# A minibinder on a GST C-terminal domain

The surface this binder covers is mostly helical, with a largely hydrophobic middle bordered by loops and charged side chains. It belongs to a GST C-terminal domain-containing protein from *Aphanomyces astaci*, and the sequence shown may be just one domain of that protein. The binder has 93 residues and meets it mainly through helices 3 and 4.

Target sequence: MHSGFSALRDTCNNIVGLRIKLHSTDNAFAADLARLSALIKQGLTSFGGPFLAGPTFTAADAMYCPVAFRFQTYGISVADADVNAYFDRLRNLTLMQEWEQVALAEPYRIQKYEDVARQVGVVVSDLRKA

Starting binder: GKISIEDILKKKGGDLGSKFFKKFLEMLQKIFDDYNEPEAKIFLEALEENADEFFKLFEKNEELFEDIFENPEEQKLFKKALAKAFKSAIESS

Structure prediction before any mutation:
């Protein structure tokens, strides 16, 4: 079984209120980003955008909303400007912005994710309100 | 009114053995714990019609999404995103 995203997944577990500068990234992480970028670009090209299956937001886009916010937390971008714009578009949807504000106000913390965030990078800021 | 998402997808012949597929079904079932919501019915009908496309999308991205189903913050995000997709399907019909 050839699963392609283990380096990206292992590095970028999300805490939406944190901004993290990664210590380093390696070739496996870069390969995962390139593979993800190719998948998104293929969808945008094949169906004309602005979403993966065409003009409307579908379940395909919903599956990538967590990824879009992980990119924000870890300061990640890809080389393809259309793919970066797609993730920005997902984050800027009204319902996603509303979810983000609720998440920033959440007092609950999961210690293992707090620990991993500080293992993989330096916490530059914390936007959480509690 | 409860509907089993797993039973619907089994009727369409999907691969139910994947770890991520089971977590995906669990998430969907939490969202649709009362199928009497009009939006849930239309979304589930769309899922039934496009089961193979959903399986392929999920399989292609299985490992990337593995941790979102264990992360409560991302579970909430995913539920809202699915609700938006569901609302869009109703408005398109």
């Amino acid at each position: 079984m050839h699963s392609g995203f283990s380096a990206l997944r292992d590095t970028c577990n999300n805490i939406v209120g944190l901004r993290i500068k990664l210590h380093s990234t390696d070739n496996a992480f870069a390969a995962d980003l390139a593979r993800l970028s190719a998948l998104i670009k293929q969808g945008l090209t094949s169906f004309g955008g602005p979403f993966l299956a065409g003009p409307t937001f579908t379940a395909a886009d919903a599956m990538y909303c967590p990824v879009a916010f992980r990119f924000q937390t870890y300061g990640i971008s890809v080389a393809d400007a259309d793919v970066n714009a797609y993730f920005d578009r997902l984050r800027n949807l009204t319902l996603m912005q509303e979810w983000e504000q609720v998440a920033l106000a959440e007092p609950y913390r999961i210690q293992k994710y707090e620990d991993v965030a500080r293992q993989v990078g330096v916490v530059v800021s914390d936007l959480r309100k509690a | 009114g409860k509907i089993s998402i797993e039973d619907i997808l089994k009727k369409k012949g999907g691969d139910l053995g994947s770890k991520f597929f089971k977590k995906f079904l669990e998430m969907l079932q939490k969202i649709f714990d009362d199928y009497n919501e009009p939006e849930a019915k239309i979304f589930l009908e769309a899922l039934e019609e496009n089961a193979d496309e959903f399986f392929k999308l999920f399989e292609k991205n299985e490992e990337l999404f593995e941790d979102i189903f264990e992360n409560p913050e991302e579970q909430k995000l995913f539920k809202k995103a699915l609700a938006k997709a569901f609302k869009s399907a109703i408005e398109s019909s």

Every structure and every effect of an edit here is inferred from a computational prediction, not measured. Each candidate carries several binder edits and is compared with the incumbent, the best design so far.

## The helical face and its arginines

The predicted binding call for L57Q/L77P is a loss. In the incumbent, binder L57 rests on target A60 and M63, while binder L77 sits among target C65, P66, F69, M96 and W99. The candidate has no reliable pose, so its contacts cannot be read. Glutamine brings polarity to a greasy patch and proline tends to disrupt a helix, so either could be responsible.

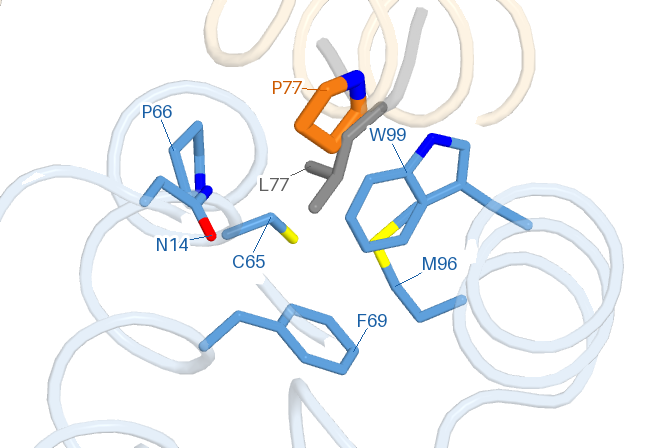
L77P near target P66, F69 and W99, with the old side chain in gray, the new one in orange and target residues in blue. Only one of the repeated predictions is pictured each time, with dashes for its possible hydrogen bonds; the text goes by what most predictions agree on, which may be fewer bonds.

The D67Y/K80E variant's modelled grip is far looser than before. Binder D67 only grazes target R9, N13 and R70, and binder K80 lies against target W99. With no dependable placement, we can only infer a cause: removing an acid near two arginines, or replacing a lysine that suits an aromatic face, may be costly.

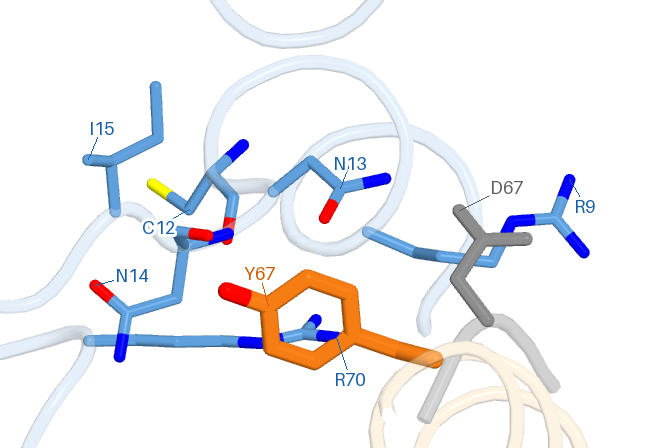
D67Y near target R9, N13 and R70, with the variant laid onto the earlier design's pose.

Think of E73D/F78Y as a predicted downgrade. Binder E73 hydrogen-bonds to the backbone of target V16 and contacts W99 and A103, and binder F78 covers target A62 and M63. The candidate's position is uncertain. Aspartate has a shorter reach, and tyrosine adds a hydroxyl beside nonpolar side chains.

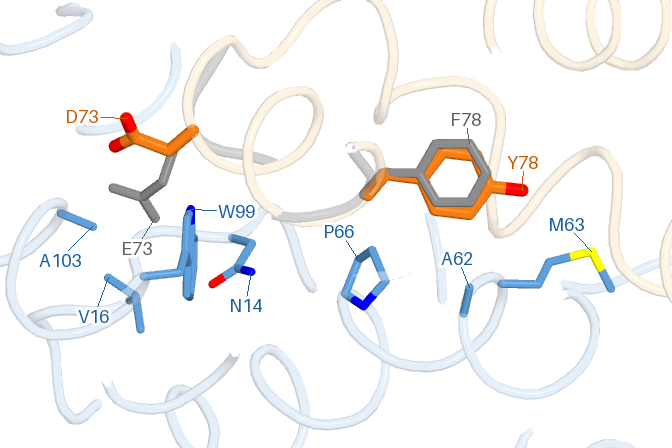
E73D/F78Y with target V16, A62, M63 and W99.

## The edges of the helical face

With E70Q/K84Q in place, the binder is expected to bind worse. Position 70 loses its faint touch on target K112 and Y113. Binder Q84 keeps the lysine's contacts with target F57 and L95 but loses L93, and binder E63 leaves target S6. The shorter glutamine may cover less of the hydrophobic edge, though the edits are not separated.

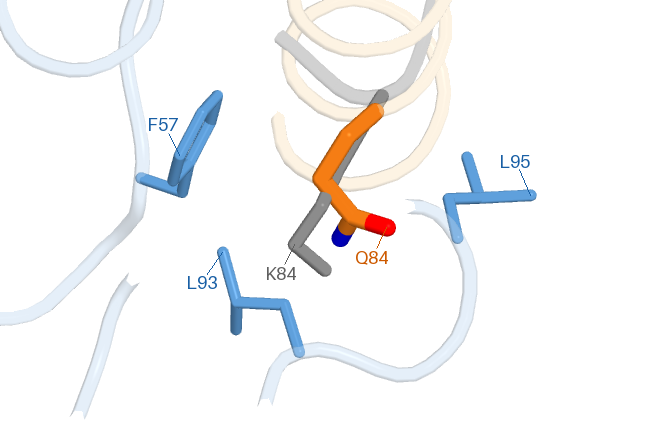
K84Q beside target F57, L93 and L95.

Provided L64G/K80A is present, the binder's computed hold loosens greatly. Binder L64 lies against target F5, L8 and V67, and K80 against target W99. No trustworthy pose emerges. Both edits strip away side-chain surface, and glycine may also destabilize helix 3.

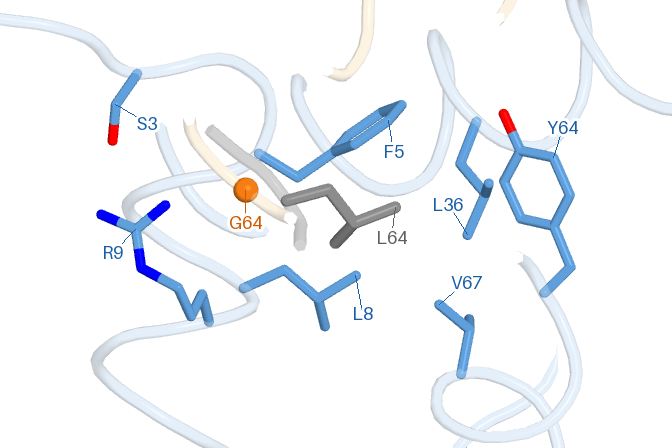
L64G near target F5, L8 and V67.

Judged against the incumbent, E63Y/E70R confers diminished predicted binding. Binder position 63 trades its contact with target S6 for a brush with H2 and R9, and binder L64 loses target F5. Binder R70 gains a backbone hydrogen bond to target Y113 but brings positive charge close to target R9. Repulsion there plausibly outweighs the new bond.

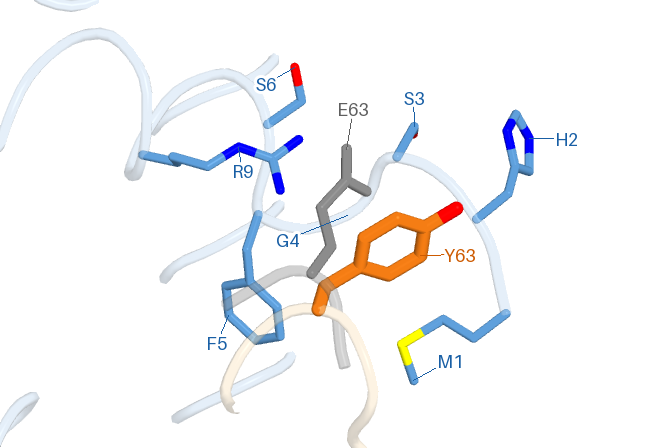
E63Y near target H2, S6 and R9.

## The patch at target F57, A62 and C65

For F65P/A81V, the predicted call is a large loss. Binder F65 covers target M63 and Y64, and binder A81 faces target F57, A62 and C65. The model cannot settle on a pose. Proline removes an aromatic contact and probably distorts helix 3, so this says little about valine alone.

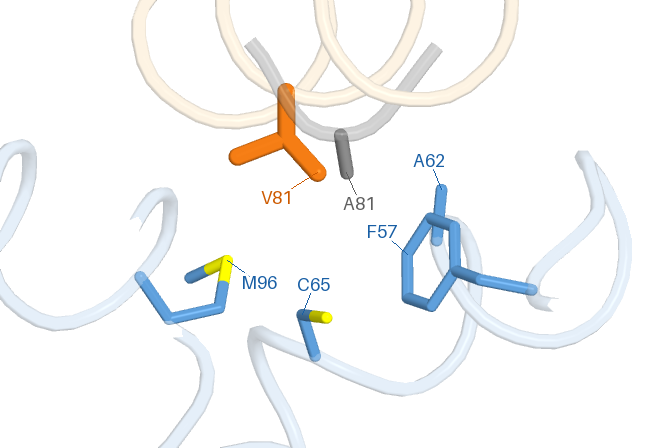
A81V facing target F57, A62 and C65.

The F58V/F78Y/A81I variant's grip is predicted to be much looser. Both binder phenylalanines touch target M63 in the incumbent, so this candidate alters two neighbors of one methionine, and no credible pose results. Isoleucine, like valine, branches close to the backbone and may fit awkwardly at binder position 81.

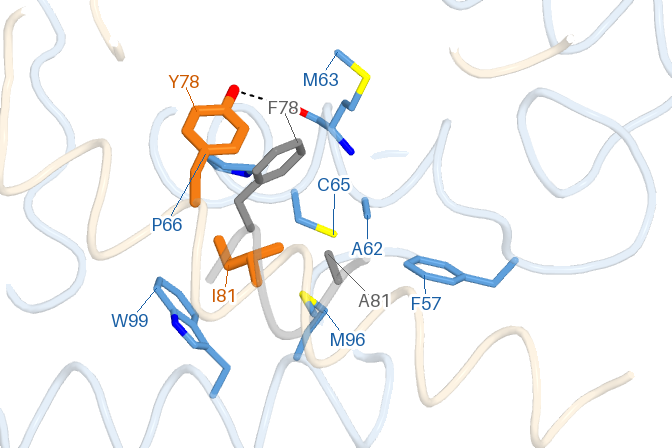
A81I/F78Y with target F57, A62, M63 and C65.

Count E73M/A81L as a downgrade in modelled binding. Methionine cannot reproduce binder E73's side-chain hydrogen bond to target V16, and leucine puts a forked side chain where alanine meets target F57, A62 and C65. Without a reliable placement, the contacts cannot tell us which matters.

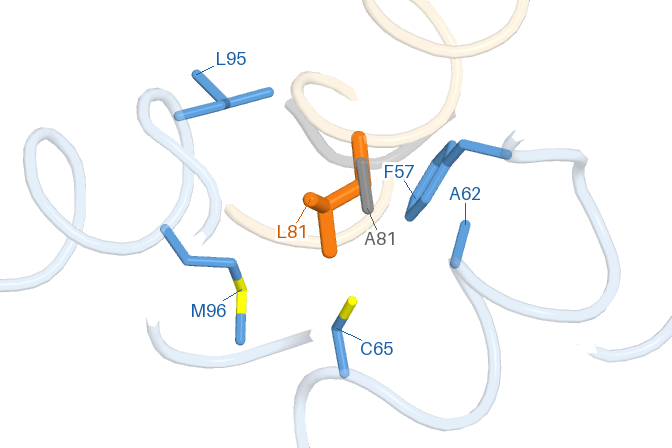
A81L near target F57, A62, C65 and M96.

## Beside target W99

With K76R/L77S in place, the binder is predicted to bind far worse, and its pose is unresolved. Arginine could in principle preserve binder K76's salt bridge to target E106. Serine is the likelier problem, being too small and polar to replace leucine among target P66, F69, M96 and W99.

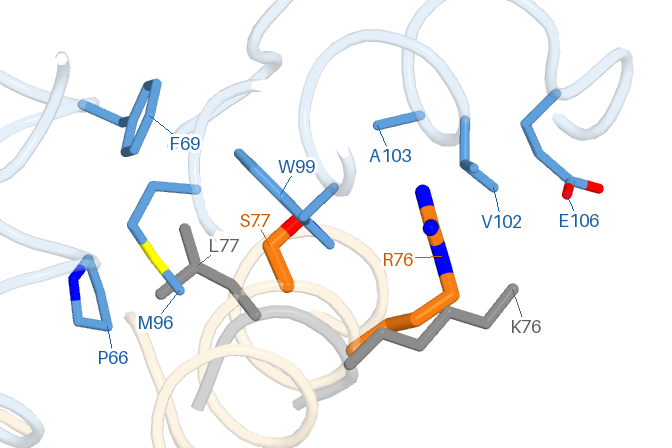
K76R/L77S near target F69, W99 and E106, with the variant overlaid on the earlier design's pose.

Given L77Q/K80R, the expected hold weakens sharply. Both binder positions contact target W99 in the incumbent, and the candidate finds no dependable arrangement. Arginine keeps the charge at 80, whereas glutamine puts an amide into a hydrophobic site, which again casts suspicion on position 77.

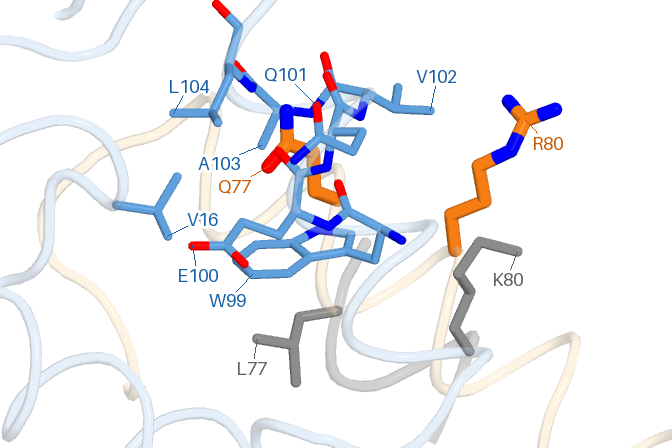
L77Q/K80R near target W99 and A103, with the variant placed on the earlier design's pose.

Against the incumbent, L77F/S88A confers greatly diminished binding in the prediction. Binder S88 hardly reaches target F57, so it has little contact to lose. There is no firm pose to inspect, but phenylalanine may be too bulky for the leucine's site. Hydrophobicity alone does not appear sufficient there.

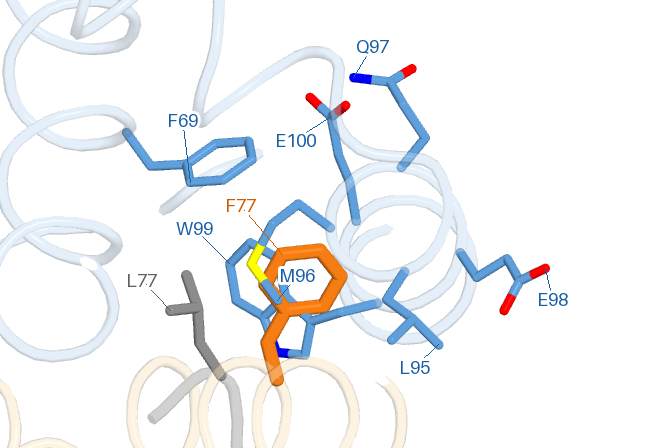
L77F near target F69, M96 and W99, with the variant superimposed on the earlier design's pose.

## Around target M63 and its neighbors

The predicted call for N61L/F78L/A81M is a gain, and all three edits pass into the new incumbent. Binder M81 keeps target F57, A62 and C65 and extends to L95 and M96. Binder L61 gives up a hydrogen bond to target Y64 but lies against both Y64 and M63, while binder L78 keeps M63 and releases A62.

Elsewhere, binder D67 gains a salt bridge to target R70, and binder K76 meets target W99. Binder E63, L64 and P72 lose target S6, L8 and I110, respectively. Flexible, unbranched methionine may reach where valine, isoleucine and leucine fit poorly, but the credit belongs to the three edits together.

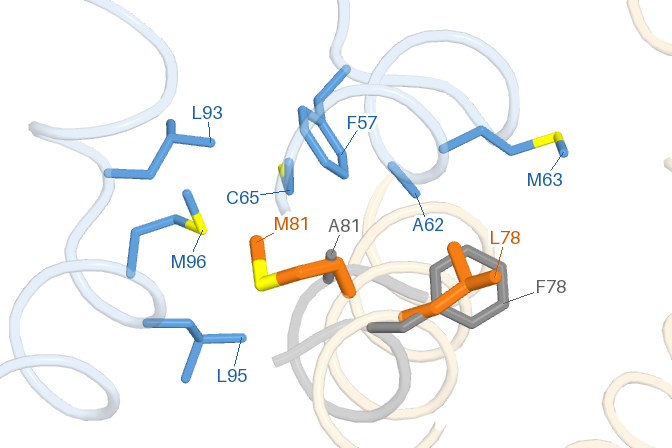
A81M/F78L with target F57, M63, L95 and M96.

The F65I/L77I/L78M variant's computed grip is far looser. In the new incumbent, binder F65 contacts target M63 and V67, L77 contacts target P66, F69, M96 and W99, and L78 contacts target M63. All three replacements are hydrophobic, yet no convincing pose survives, suggesting that side-chain shape matters here.

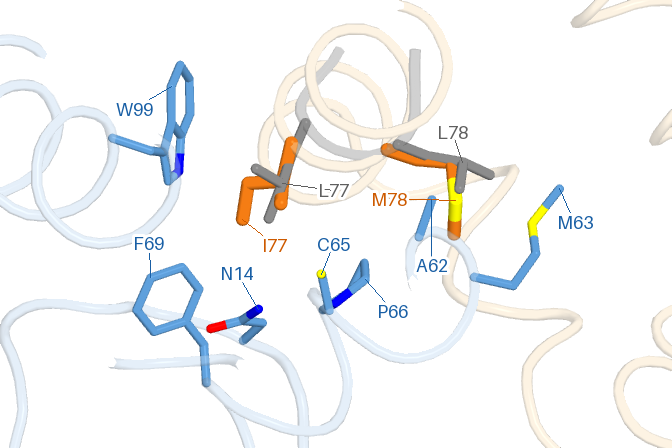
L77I/L78M near target M63, P66, F69 and W99.

Think of F24H/D67E/L78V as a major predicted downgrade. Binder F24, from helix 2, joins L78 on target M63, while binder D67 touches target R9 and pairs with R70. The candidate cannot be placed with confidence. Histidine and valine may thin the hydrophobic cover, and the longer glutamate may shift the salt bridge.

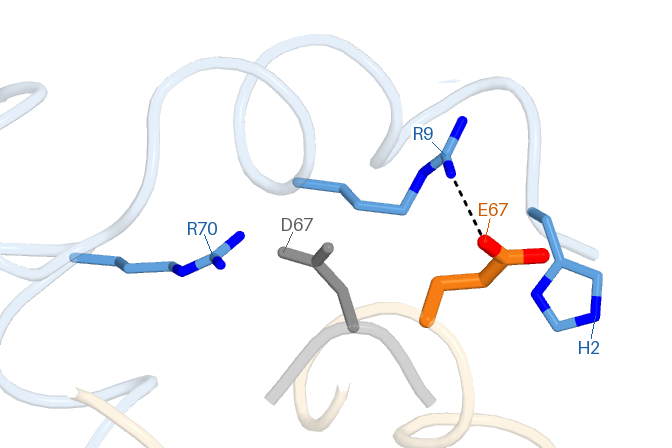
D67E near target H2, R9 and R70.

With L64Y/K80P in place, modelled binding is much worse. Binder L64 touches target F5 and binder K80 touches target W99, but the candidate offers no reliable pose for comparison. A proline within helix 4 is a ready explanation, although tyrosine could also crowd its site.

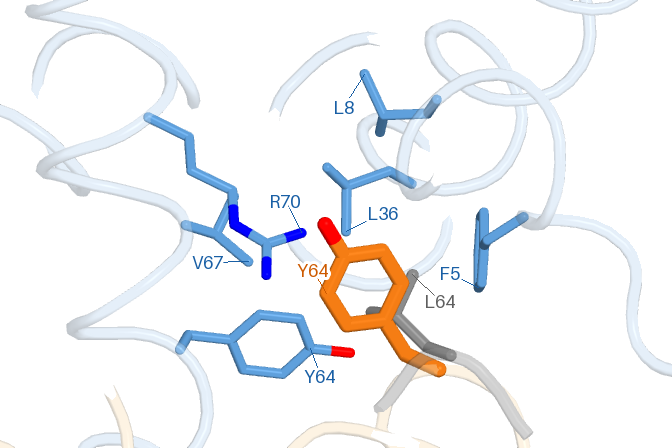
L64Y near target F5, L8 and Y64.

Provided L61M/A85I is present, the predicted hold loosens greatly. Binder L61 rests on target M63 and Y64, and binder A85 sits against target F57, T58 and A59. The pose is again uncertain. Isoleucine may be too large for the alanine's place, though the methionine cannot be excluded as a cause.

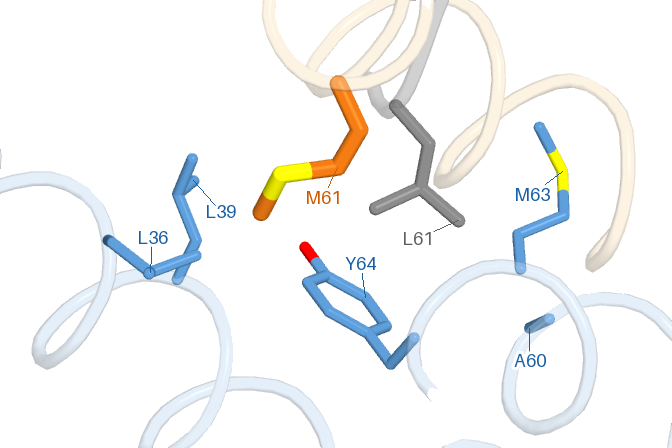
L61M near target A60, M63 and Y64.

## The rim at target R35 and Y108

Judged against the incumbent, E63D/L64D confers improved predicted binding, and both edits are carried forward. Binder position 64 goes from contacting target F5 to forming a salt bridge with target R35. Position 63 merely shifts its light touch from target H2 and G4 to S3, and binder F54 loses target A59.

The salt bridge is the likeliest source of the gain, and neither glycine nor tyrosine could supply it. A position that looks hydrophobic can still have a charged partner within reach.

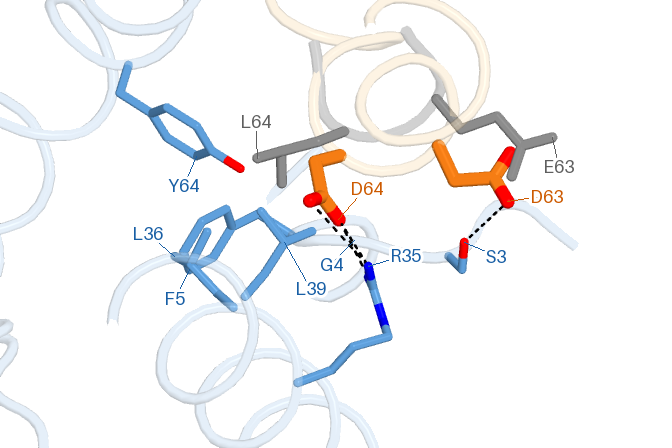
L64D/E63D with target S3, F5 and R35.

The computed call for E73F/S88V is a gain, and this candidate becomes the incumbent. Binder E73 by now only skims target N13 and W99, whereas F73 lies against target E106, Y108 and I110. Binder V88 just reaches target F57, where the serine has no lasting contact.

Binder L57 also gains target A59, K60 gains target M63, and D63 forms a backbone hydrogen bond with target G4. Binder L78 and F86 lose target M63 and A59, respectively. The ring's new contacts plausibly drive the gain, although the aspartate and methionine candidates come from a different incumbent and are imperfect comparisons.

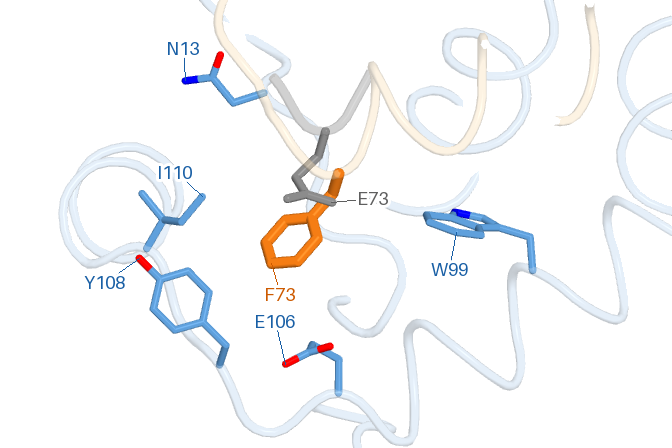
E73F near target E106, Y108 and I110.

## What the target wants

The best design overall carries N61L/E63D/L64D/E73F/F78L/A81M/S88V. Its predicted binding is far better than that of the start, and its modelled interface is confident.

Final binder: GKISIEDILKKKGGDLGSKFFKKFLEMLQKIFDDYNEPEAKIFLEALEENADEFFKLFEKLEDDFEDIFENPFEQKLLKKMLAKAFKVAIESS

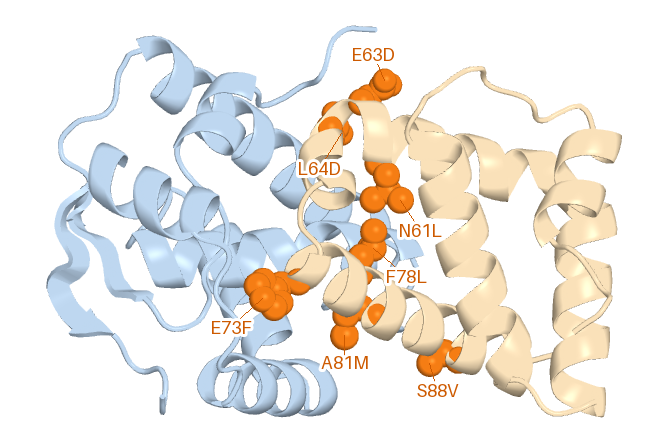
The final complex, with the target in pale blue, the binder in pale orange and side chains that differ from the start as orange spheres.

The predictions favor a closely fitted hydrophobic center. On binder helix 4, that means leucine at 77 against target P66, F69 and W99, and methionine at 81 reaching from target F57 to M96. Small A85 and the long lysines at 80 and 84 line the neighboring edge. On helix 3, binder L57, L61 and F65 cover target M63.

At the rim, they favor acids facing the target's arginines: binder D64 with target R35, E66 with R9, and D67 and E74 with R70. An aromatic ring at binder position 73 suits the patch at target Y108 and I110.

They disfavor helical prolines, positive charge near target R9, branched side chains at 81 and bulk at 85. Every tested replacement of binder L77 or K80 also belongs to a candidate with weaker predicted binding. Since no edit is tested alone, these preferences remain inferences from combinations.